# A nanobody loop along the edge of HicA

The starting design is a 119-residue nanobody that lays its CDR3 loop alongside an exposed strand of the target, a HicA protein from Micromonosporaceae.

The HicA sequence: MEIGEAMQLIAEEAERQGFLVRQTRSSMWHFRKGNDNWLVSPKDAGDVLEVLRVLISAGLDWSLHKEG

The starting nanobody: QVQLVESGGGLVQAGGSLRLSCAASGSLTGIRGRGWYRQAPGKQRELVAAISSGGTIDYADSVKGRFTISRDNAKNTVYLQMNSLKPGDTAVYYCNLERRLRNIQIIYWGQGTQVTVSS

Backbone model:
């Protein structure tokens, strides 16, 4: 899966769950919930996983996408 | 996650002093900087003072010589000493904390504390 495709999935799910999300450039996203802001520019899959981890710690429920 | 709790705001007469505190707790790795911002009604939030992890300090021109940012790393707390307060300093003051993890910049904000300077 391309980084952009993975980030779009995360962004859409975060928006469904009440995050404000804006893609500011082709490779940069801004997430917001309450007083917290995440400005992210993932360059590889590890960065995408870190984005997911910090959003989950902020309340994102990713359980429907975690099959293991 | 990181939580920031501001305290020390209030009502003070012009010429007076206040000391703001911002205690941080939670995941405190990767800190790149801490800062104070303020927002008056009808205005955009503006930088007041910032201190980088390396100790570099930056002040807004309007507060230089009157305000001092400092930090206590053992308490994970930053302070803003505000002297010679003017009515124009009236605003909600917010602290922030910047973390960087890999290519992820995370900016956390406190809830804000009101500072009101009466003439």
């Amino acid at each position: 899966m391309e980084i952009g495709e993975a980030m779009q999935l995360i962004a859409e799910e975060a928006e469904r769950q009440g995050f404000l999300v804006r893609q500011t450039r082709s490779s940069m996203w801004h997430f917001r919930k309450g007083n917290d802001n995440w400005l992210v520019s993932p360059k590889d899959a590890g960065d995408v996983l870190e984005v997911l981890r910090v959003l989950i710690s902020a309340g994102l429920d990713w359980s429907l996408h975690k099959e293991g | 996650q990181v939580q920031l709790v501001e305290s020390g705001g209030g009502l003070v007469q012009a010429g007076g002093s206040l000391r703001l505190s911002c205690a941080a707790s939670g995941s405190l790795t990767g800190i790149r900087g801490r800062g104070w911002y303020r927002q008056a009604p009808g205005k955009q939030r503006e930088l007041v003072a910032a201190i980088s992890s390396g100790g570099t300090i930056d002040y807004a021109d309007s507060v230089k010589g009157r305000f001092t940012i400092s930090r206590d790393n053992a308490k994970n707390t930053v302070y803003l000493q505000m002297n010679s307060l003017k009515p124009g300093d009236t605003a909600v003051y917010y602290c922030n904390l910047e973390r960087r993890l890999r290519n992820i910049q995370i900016i956390y904000w406190g809830q804000g504390t009101q500072v009101t300077v009466s003439s």

All structures here are computed, and every shift in binding is a prediction rather than a measurement. Numbering runs sequentially along each chain, with no antibody scheme. Q1 and positions above 100 belong to the nanobody, and other residues are HicA's unless stated.

N103, Q105, I107 and framework residue W109 make backbone hydrogen bonds with S41, L39, N37 and N35, respectively. Between them, I104 rests against V40, E50 and V51, I106 against W38 and V54, and Y108 against D36. L101 touches E50 on the neighboring helix, R102 forms salt bridges with D44 and D47, and Q1 reaches D36 and A58.

Each step alters the template, meaning the best design so far.

## The loop beside the acidic helix

What do N103->I and I107->K do together? They give a predicted gain and become part of the template. I103 keeps the backbone bond to S41, giving up a hydrogen bond to D47 and contact with K43 to lie against S41 and D47. K107 keeps the backbone bond to N37. R102 trades D44 for E50 and I104 reaches V54, so the benefit may come from how the loop settles.

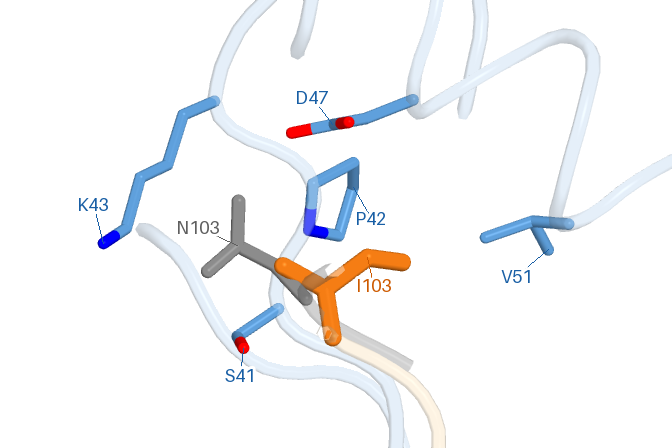
N103->I near HicA's S41, K43 and D47, with the old side chain gray, the new one orange and target residues blue. The close-ups each come from a single predicted structure, whose polar contacts are dashed; a bond that most other predictions lack is treated as absent in the text.

How do L101->P and I103->Y fare? The calculation strongly disfavors them and finds no reliable placement for the nanobody. L101 only grazes E50 and V54, so little direct contact is at stake there. Proline may constrain the loop, or tyrosine may crowd S41 and D47.

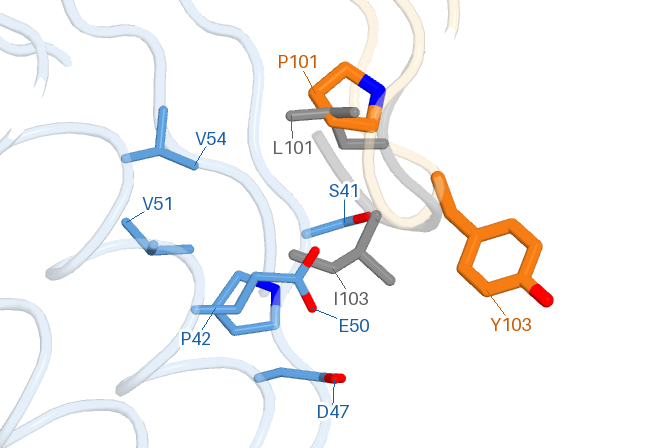
L101->P and I103->Y laid onto the template's pose, near S41, D47, E50 and V54.

What about R102->F with Y108->F? The predicted loss is large, and the pose is uncertain. Phenylalanine cannot replace arginine's salt bridges to D47 and E50, a plausible cause, although position 108 also loses its hydroxyl near D36.

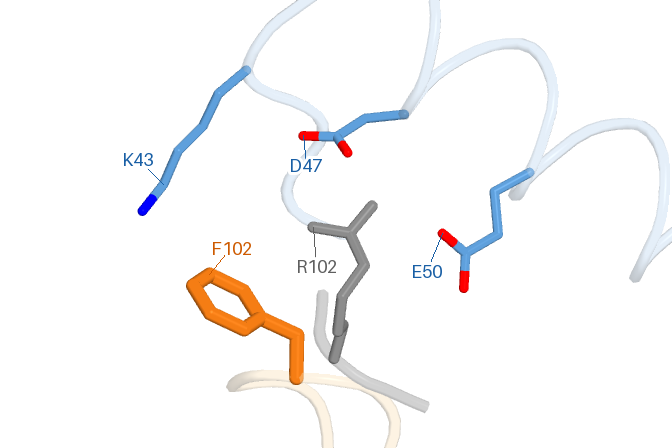
R102->F laid onto the template's pose, beside K43, D47 and E50.

Where do L101->I and I103->P lead? This variant is predicted to bind far more weakly, with no dependable pose. Proline restricts the backbone and lacks an amide hydrogen, which could disturb the pairing at S41.

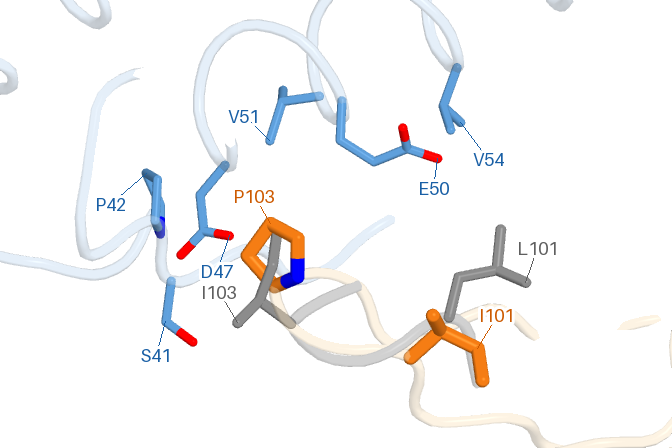
L101->I and I103->P near S41, D47, E50 and V54.

## The paired strand and its flanks

What happens with I103->L and K107->H? The modelled interaction gets much weaker, and no convincing arrangement emerges. Both old residues bond to the target strand through their backbones, which the replacements could also do, so the contacts leave this unexplained.

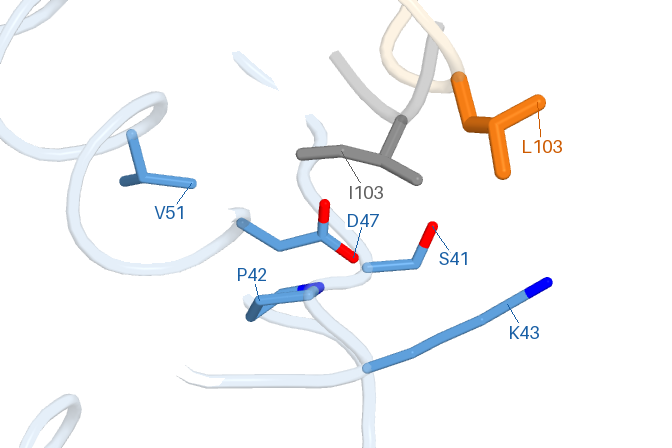
I103->L laid onto the template's pose, near S41, K43 and D47.

And I103->N with Q105->L? The result is a predicted loss. N103 regains its hydrogen bond to D47 but loses the backbone bond to S41, while L105 still pairs with L39. R102 returns from E50 to D44 and I104 leaves V54, suggesting that the earlier settling depends on position 103.

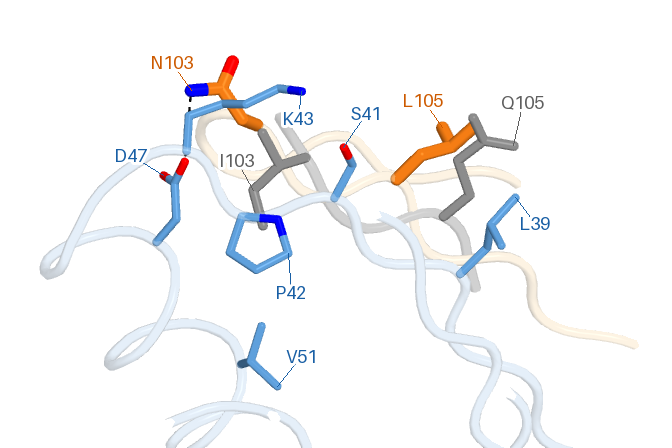
I103->N and Q105->L near L39, S41 and D47.

How does the complex respond to Q105->E and K107->W? They are predicted to stabilize it, and both are carried forward. The backbone bonds to L39 and N37 persist, and tryptophan now lays its broad ring against those residues, adding packing that lysine lacked. That is a likely contribution, though E105 may help too.

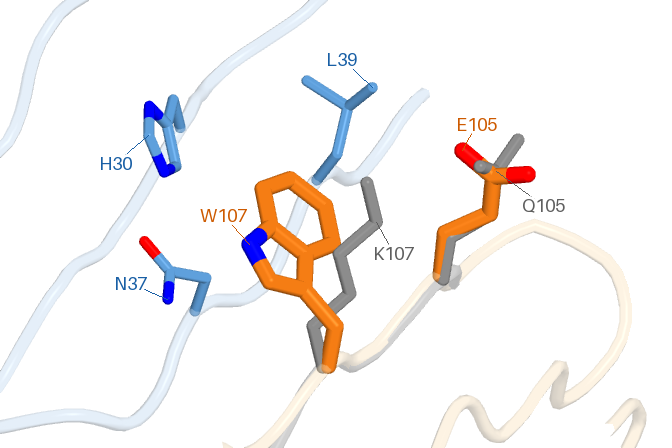
Q105->E and K107->W beside H30, N37 and L39.

What comes of R102->Y and I106->N? A large predicted loss follows, with no trustworthy pose. Tyrosine removes the charge facing D47 and E50, while asparagine puts a polar amide where isoleucine meets the ring of W38. Either could be costly.

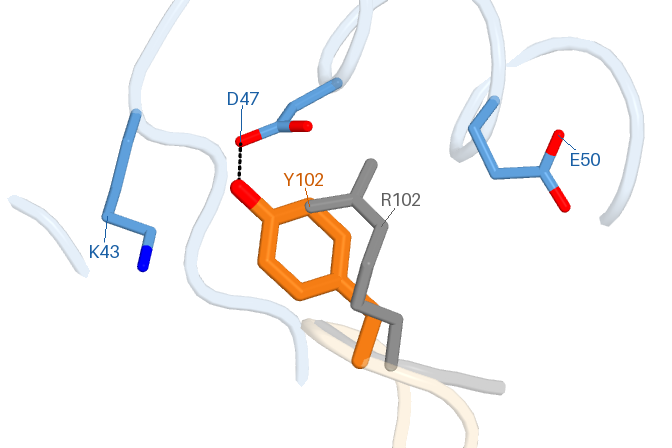
R102->Y near K43, D47 and E50.

What is the effect of I103->M and I104->V? They are heavily disfavored by the calculation, which cannot place the nanobody with confidence. I104 sits among V40, E50, V51 and V54, and the shorter valine may underfill this mostly hydrophobic patch. Methionine also removes the branching at 103.

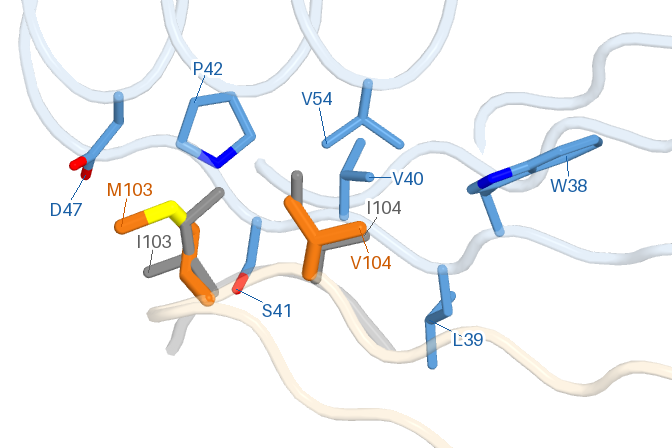
I103->M and I104->V near W38, V40, D47 and V54.

How about L101->R with E105->F? The pair is predicted to bind much more weakly. Despite its charge, R101 only brushes E50 and V54, and F105 just keeps the backbone bond to L39. I103 loses its bond to S41, while I104 gains W38 and W107 bonds further with N37. These mixed shifts do not account for so large a drop.

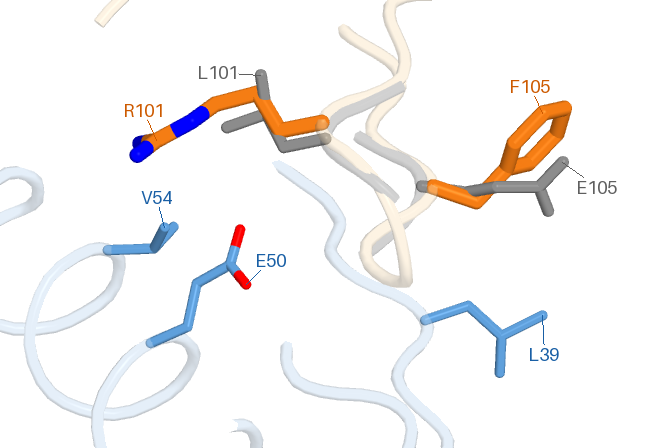
L101->R and E105->F near L39, E50 and V54.

What do I103->L and E105->K bring? They are predicted to destabilize the complex considerably. L103 loses the S41 backbone bond and only skims its neighbors, including D47, so leucine seems a poor stand-in for isoleucine. K105 still pairs with L39, though its reversed charge may also matter.

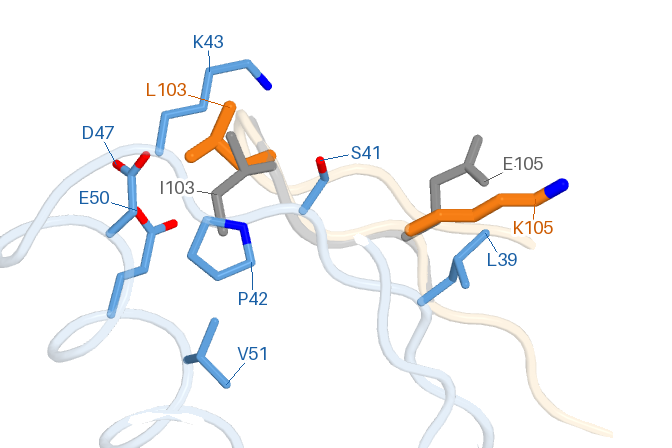
I103->L and E105->K near L39, S41, K43 and D47.

Where do I103->H and I104->M leave things? The modelled interaction gets weaker. H103 keeps the S41 bond, touches K43 and hydrogen-bonds to D47, while M104 covers the same patch as isoleucine. R102 swaps E50 for D44, as it did with asparagine at 103. A polar residue bonding to D47 may steer the arginine into a less favorable position.

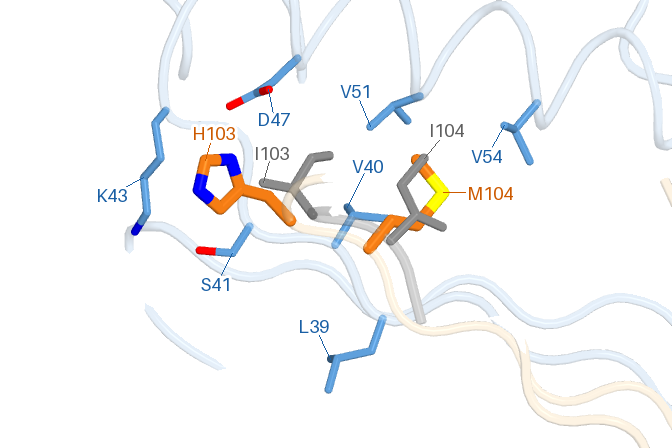
I103->H and I104->M near V40, S41, D47 and V54.

What follows from E105->A and I106->V? The predicted loss is steep, and the pose is unresolved. Alanine is less suited to an extended strand, which could loosen the pairing with L39, and valine offers W38 less surface.

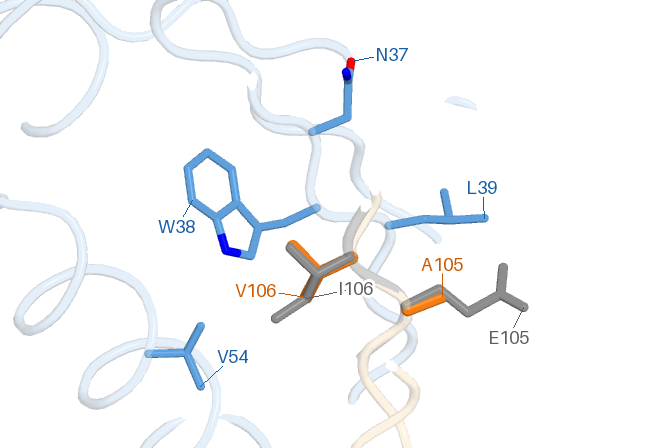
E105->A and I106->V beside N37, W38, L39 and V54.

## The two ends of the loop

How does R102->G do alongside Y108->F? The calculation disfavors this by a wide margin and settles on no reliable complex. Glycine removes the salt bridges to D47 and E50 and makes the loop more flexible. Because Y108->F again accompanies a change at 102, its own effect near D36 remains unknown.

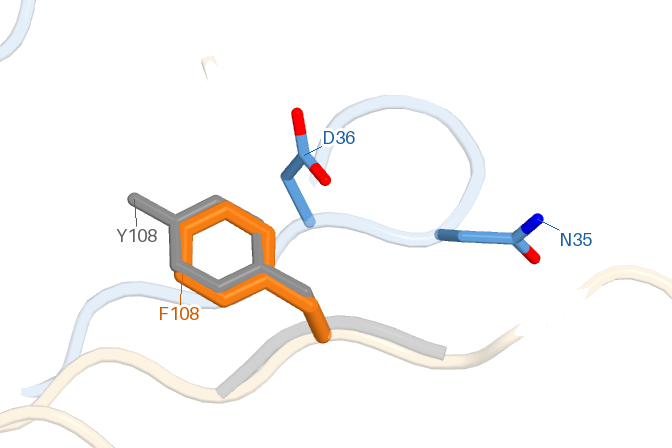
Y108->F beside N35 and D36.

What about Y108->H with D58->N in the nanobody's CDR2? This pair is predicted to bind more tightly and joins the template. Where tyrosine only leaned against D36, histidine hydrogen-bonds to it. Nanobody position 58 has no steady target contact before or after, making H108 the likelier contributor, though it is not tested alone. Elsewhere, I104 gains W38 and W107 bonds further with N37, while Q1 leaves A58 and I103 loses its S41 bond.

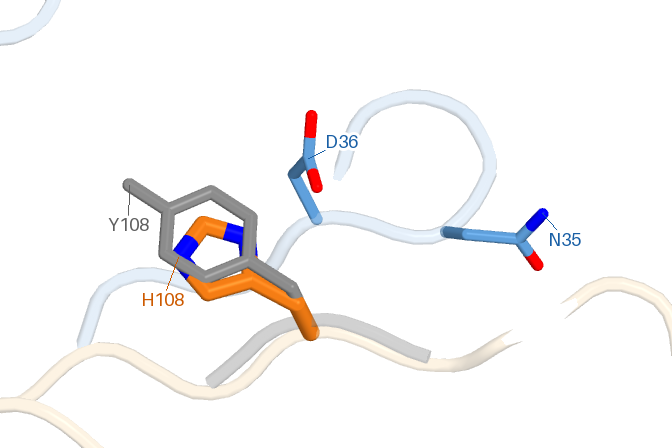
Y108->H next to N35 and D36.

What happens with R102->T and I103->P? The modelled interaction weakens sharply. P103 still touches D47 and also reaches E50, but T102 makes only a glancing contact with E50. Losing the salt bridges to the acidic helix is a likely cause, perhaps compounded by proline's rigidity.

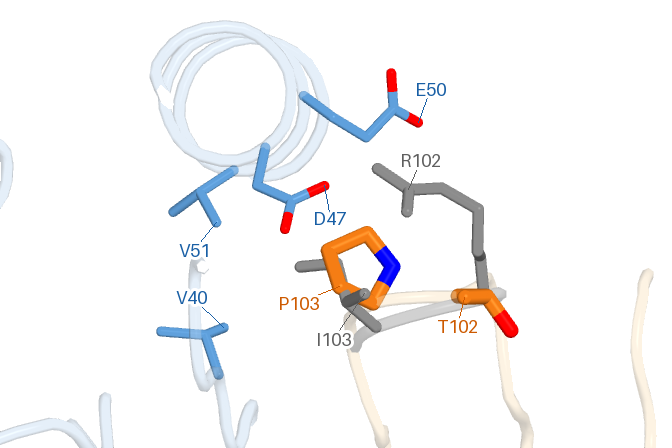
R102->T and I103->P near V40, D47, E50 and V51.

## The hydrophobic middle and its neighbors

How do I104->F and E105->V compare with the template? Predicted binding is about the same, so the template stays. F104 meets W38, V40, E50, V51 and V54 just as isoleucine does, suggesting room for a ring. V105 keeps the backbone bond to L39 but loses glutamate's packing there, and I103 picks up V40. Opposing effects could be cancelling.

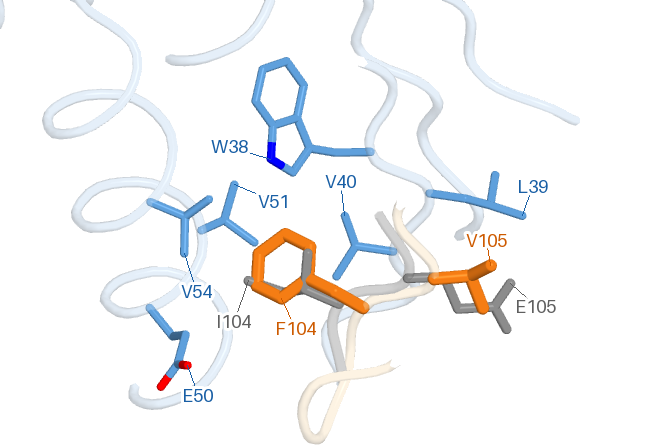
I104->F and E105->V among W38, L39, V40, V51 and V54.

What do L101->I and W107->S do? They produce a predicted loss. Position 101 hardly reaches E50 either way. Serine retains backbone pairing with N37 but gives up tryptophan's packing against H30, N37 and L39, and W109 no longer rests against N35. The missing ring seems the likelier explanation.

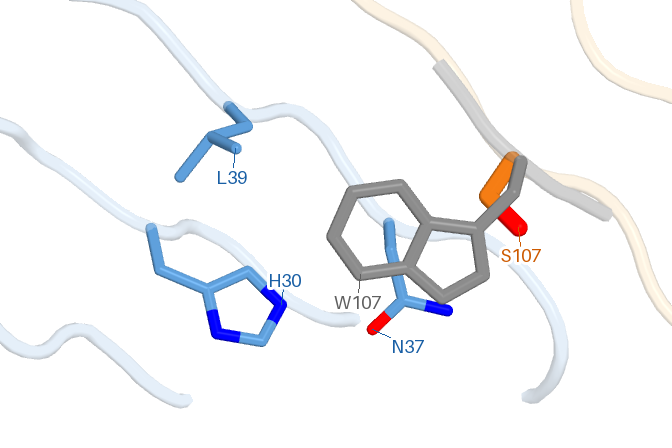
W107->S beside H30, N37 and L39.

And R102->W with I103->N? They are predicted to destabilize the complex greatly, leaving its geometry uncertain. Tryptophan brings bulk but no charge for D47 and E50, and asparagine replaces isoleucine's nonpolar contact with D47. Both fit the earlier losses at these positions.

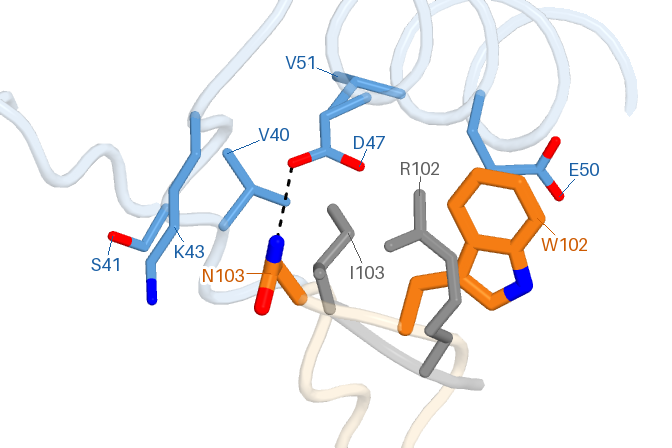
R102->W and I103->N near S41, K43, D47 and E50.

## What HicA wants from a binder

The best design carries D58->N, N103->I, Q105->E, I107->W and Y108->H in the nanobody. It is predicted to bind far more tightly than the start, with a confidently modelled interface.

Its sequence: QVQLVESGGGLVQAGGSLRLSCAASGSLTGIRGRGWYRQAPGKQRELVAAISSGGTINYADSVKGRFTISRDNAKNTVYLQMNSLKPGDTAVYYCNLERRLRIIEIWHWGQGTQVTVSS

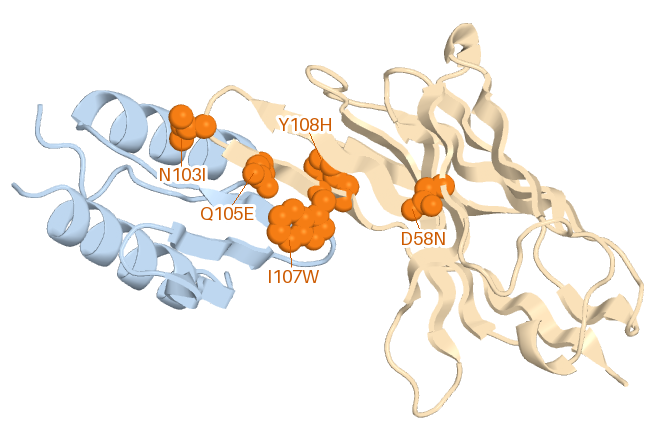
The final complex, with HicA pale blue, the nanobody pale orange and side chains that differ from the start as orange spheres.

The predictions favor an extended CDR3 whose backbone pairs with HicA's edge, with 105, 107 and 109 bonding to L39, N37 and N35. The bond to S41 appears dispensable. Since every step makes paired changes, the side-chain preferences are inferences.

At the helix, the calculation favors arginine at 102, bridging D47 and E50, with isoleucine at 103. In the middle it favors substantial hydrophobic side chains: isoleucine or perhaps phenylalanine at 104, against W38, V40, V51 and V54, and isoleucine at 106, against W38. Glutamate suits 105, and valine may be tolerated. Farther along, it favors a broad aromatic at 107 over H30, N37 and L39, and a hydrogen-bonding partner for D36, such as histidine, at 108.

The predictions argue against uncharged replacements for R102, proline in this loop, and smaller side chains at 104, 106 or 107. Even conservative swaps call for care, since every variant that replaces I103 is predicted to bind more weakly than its template.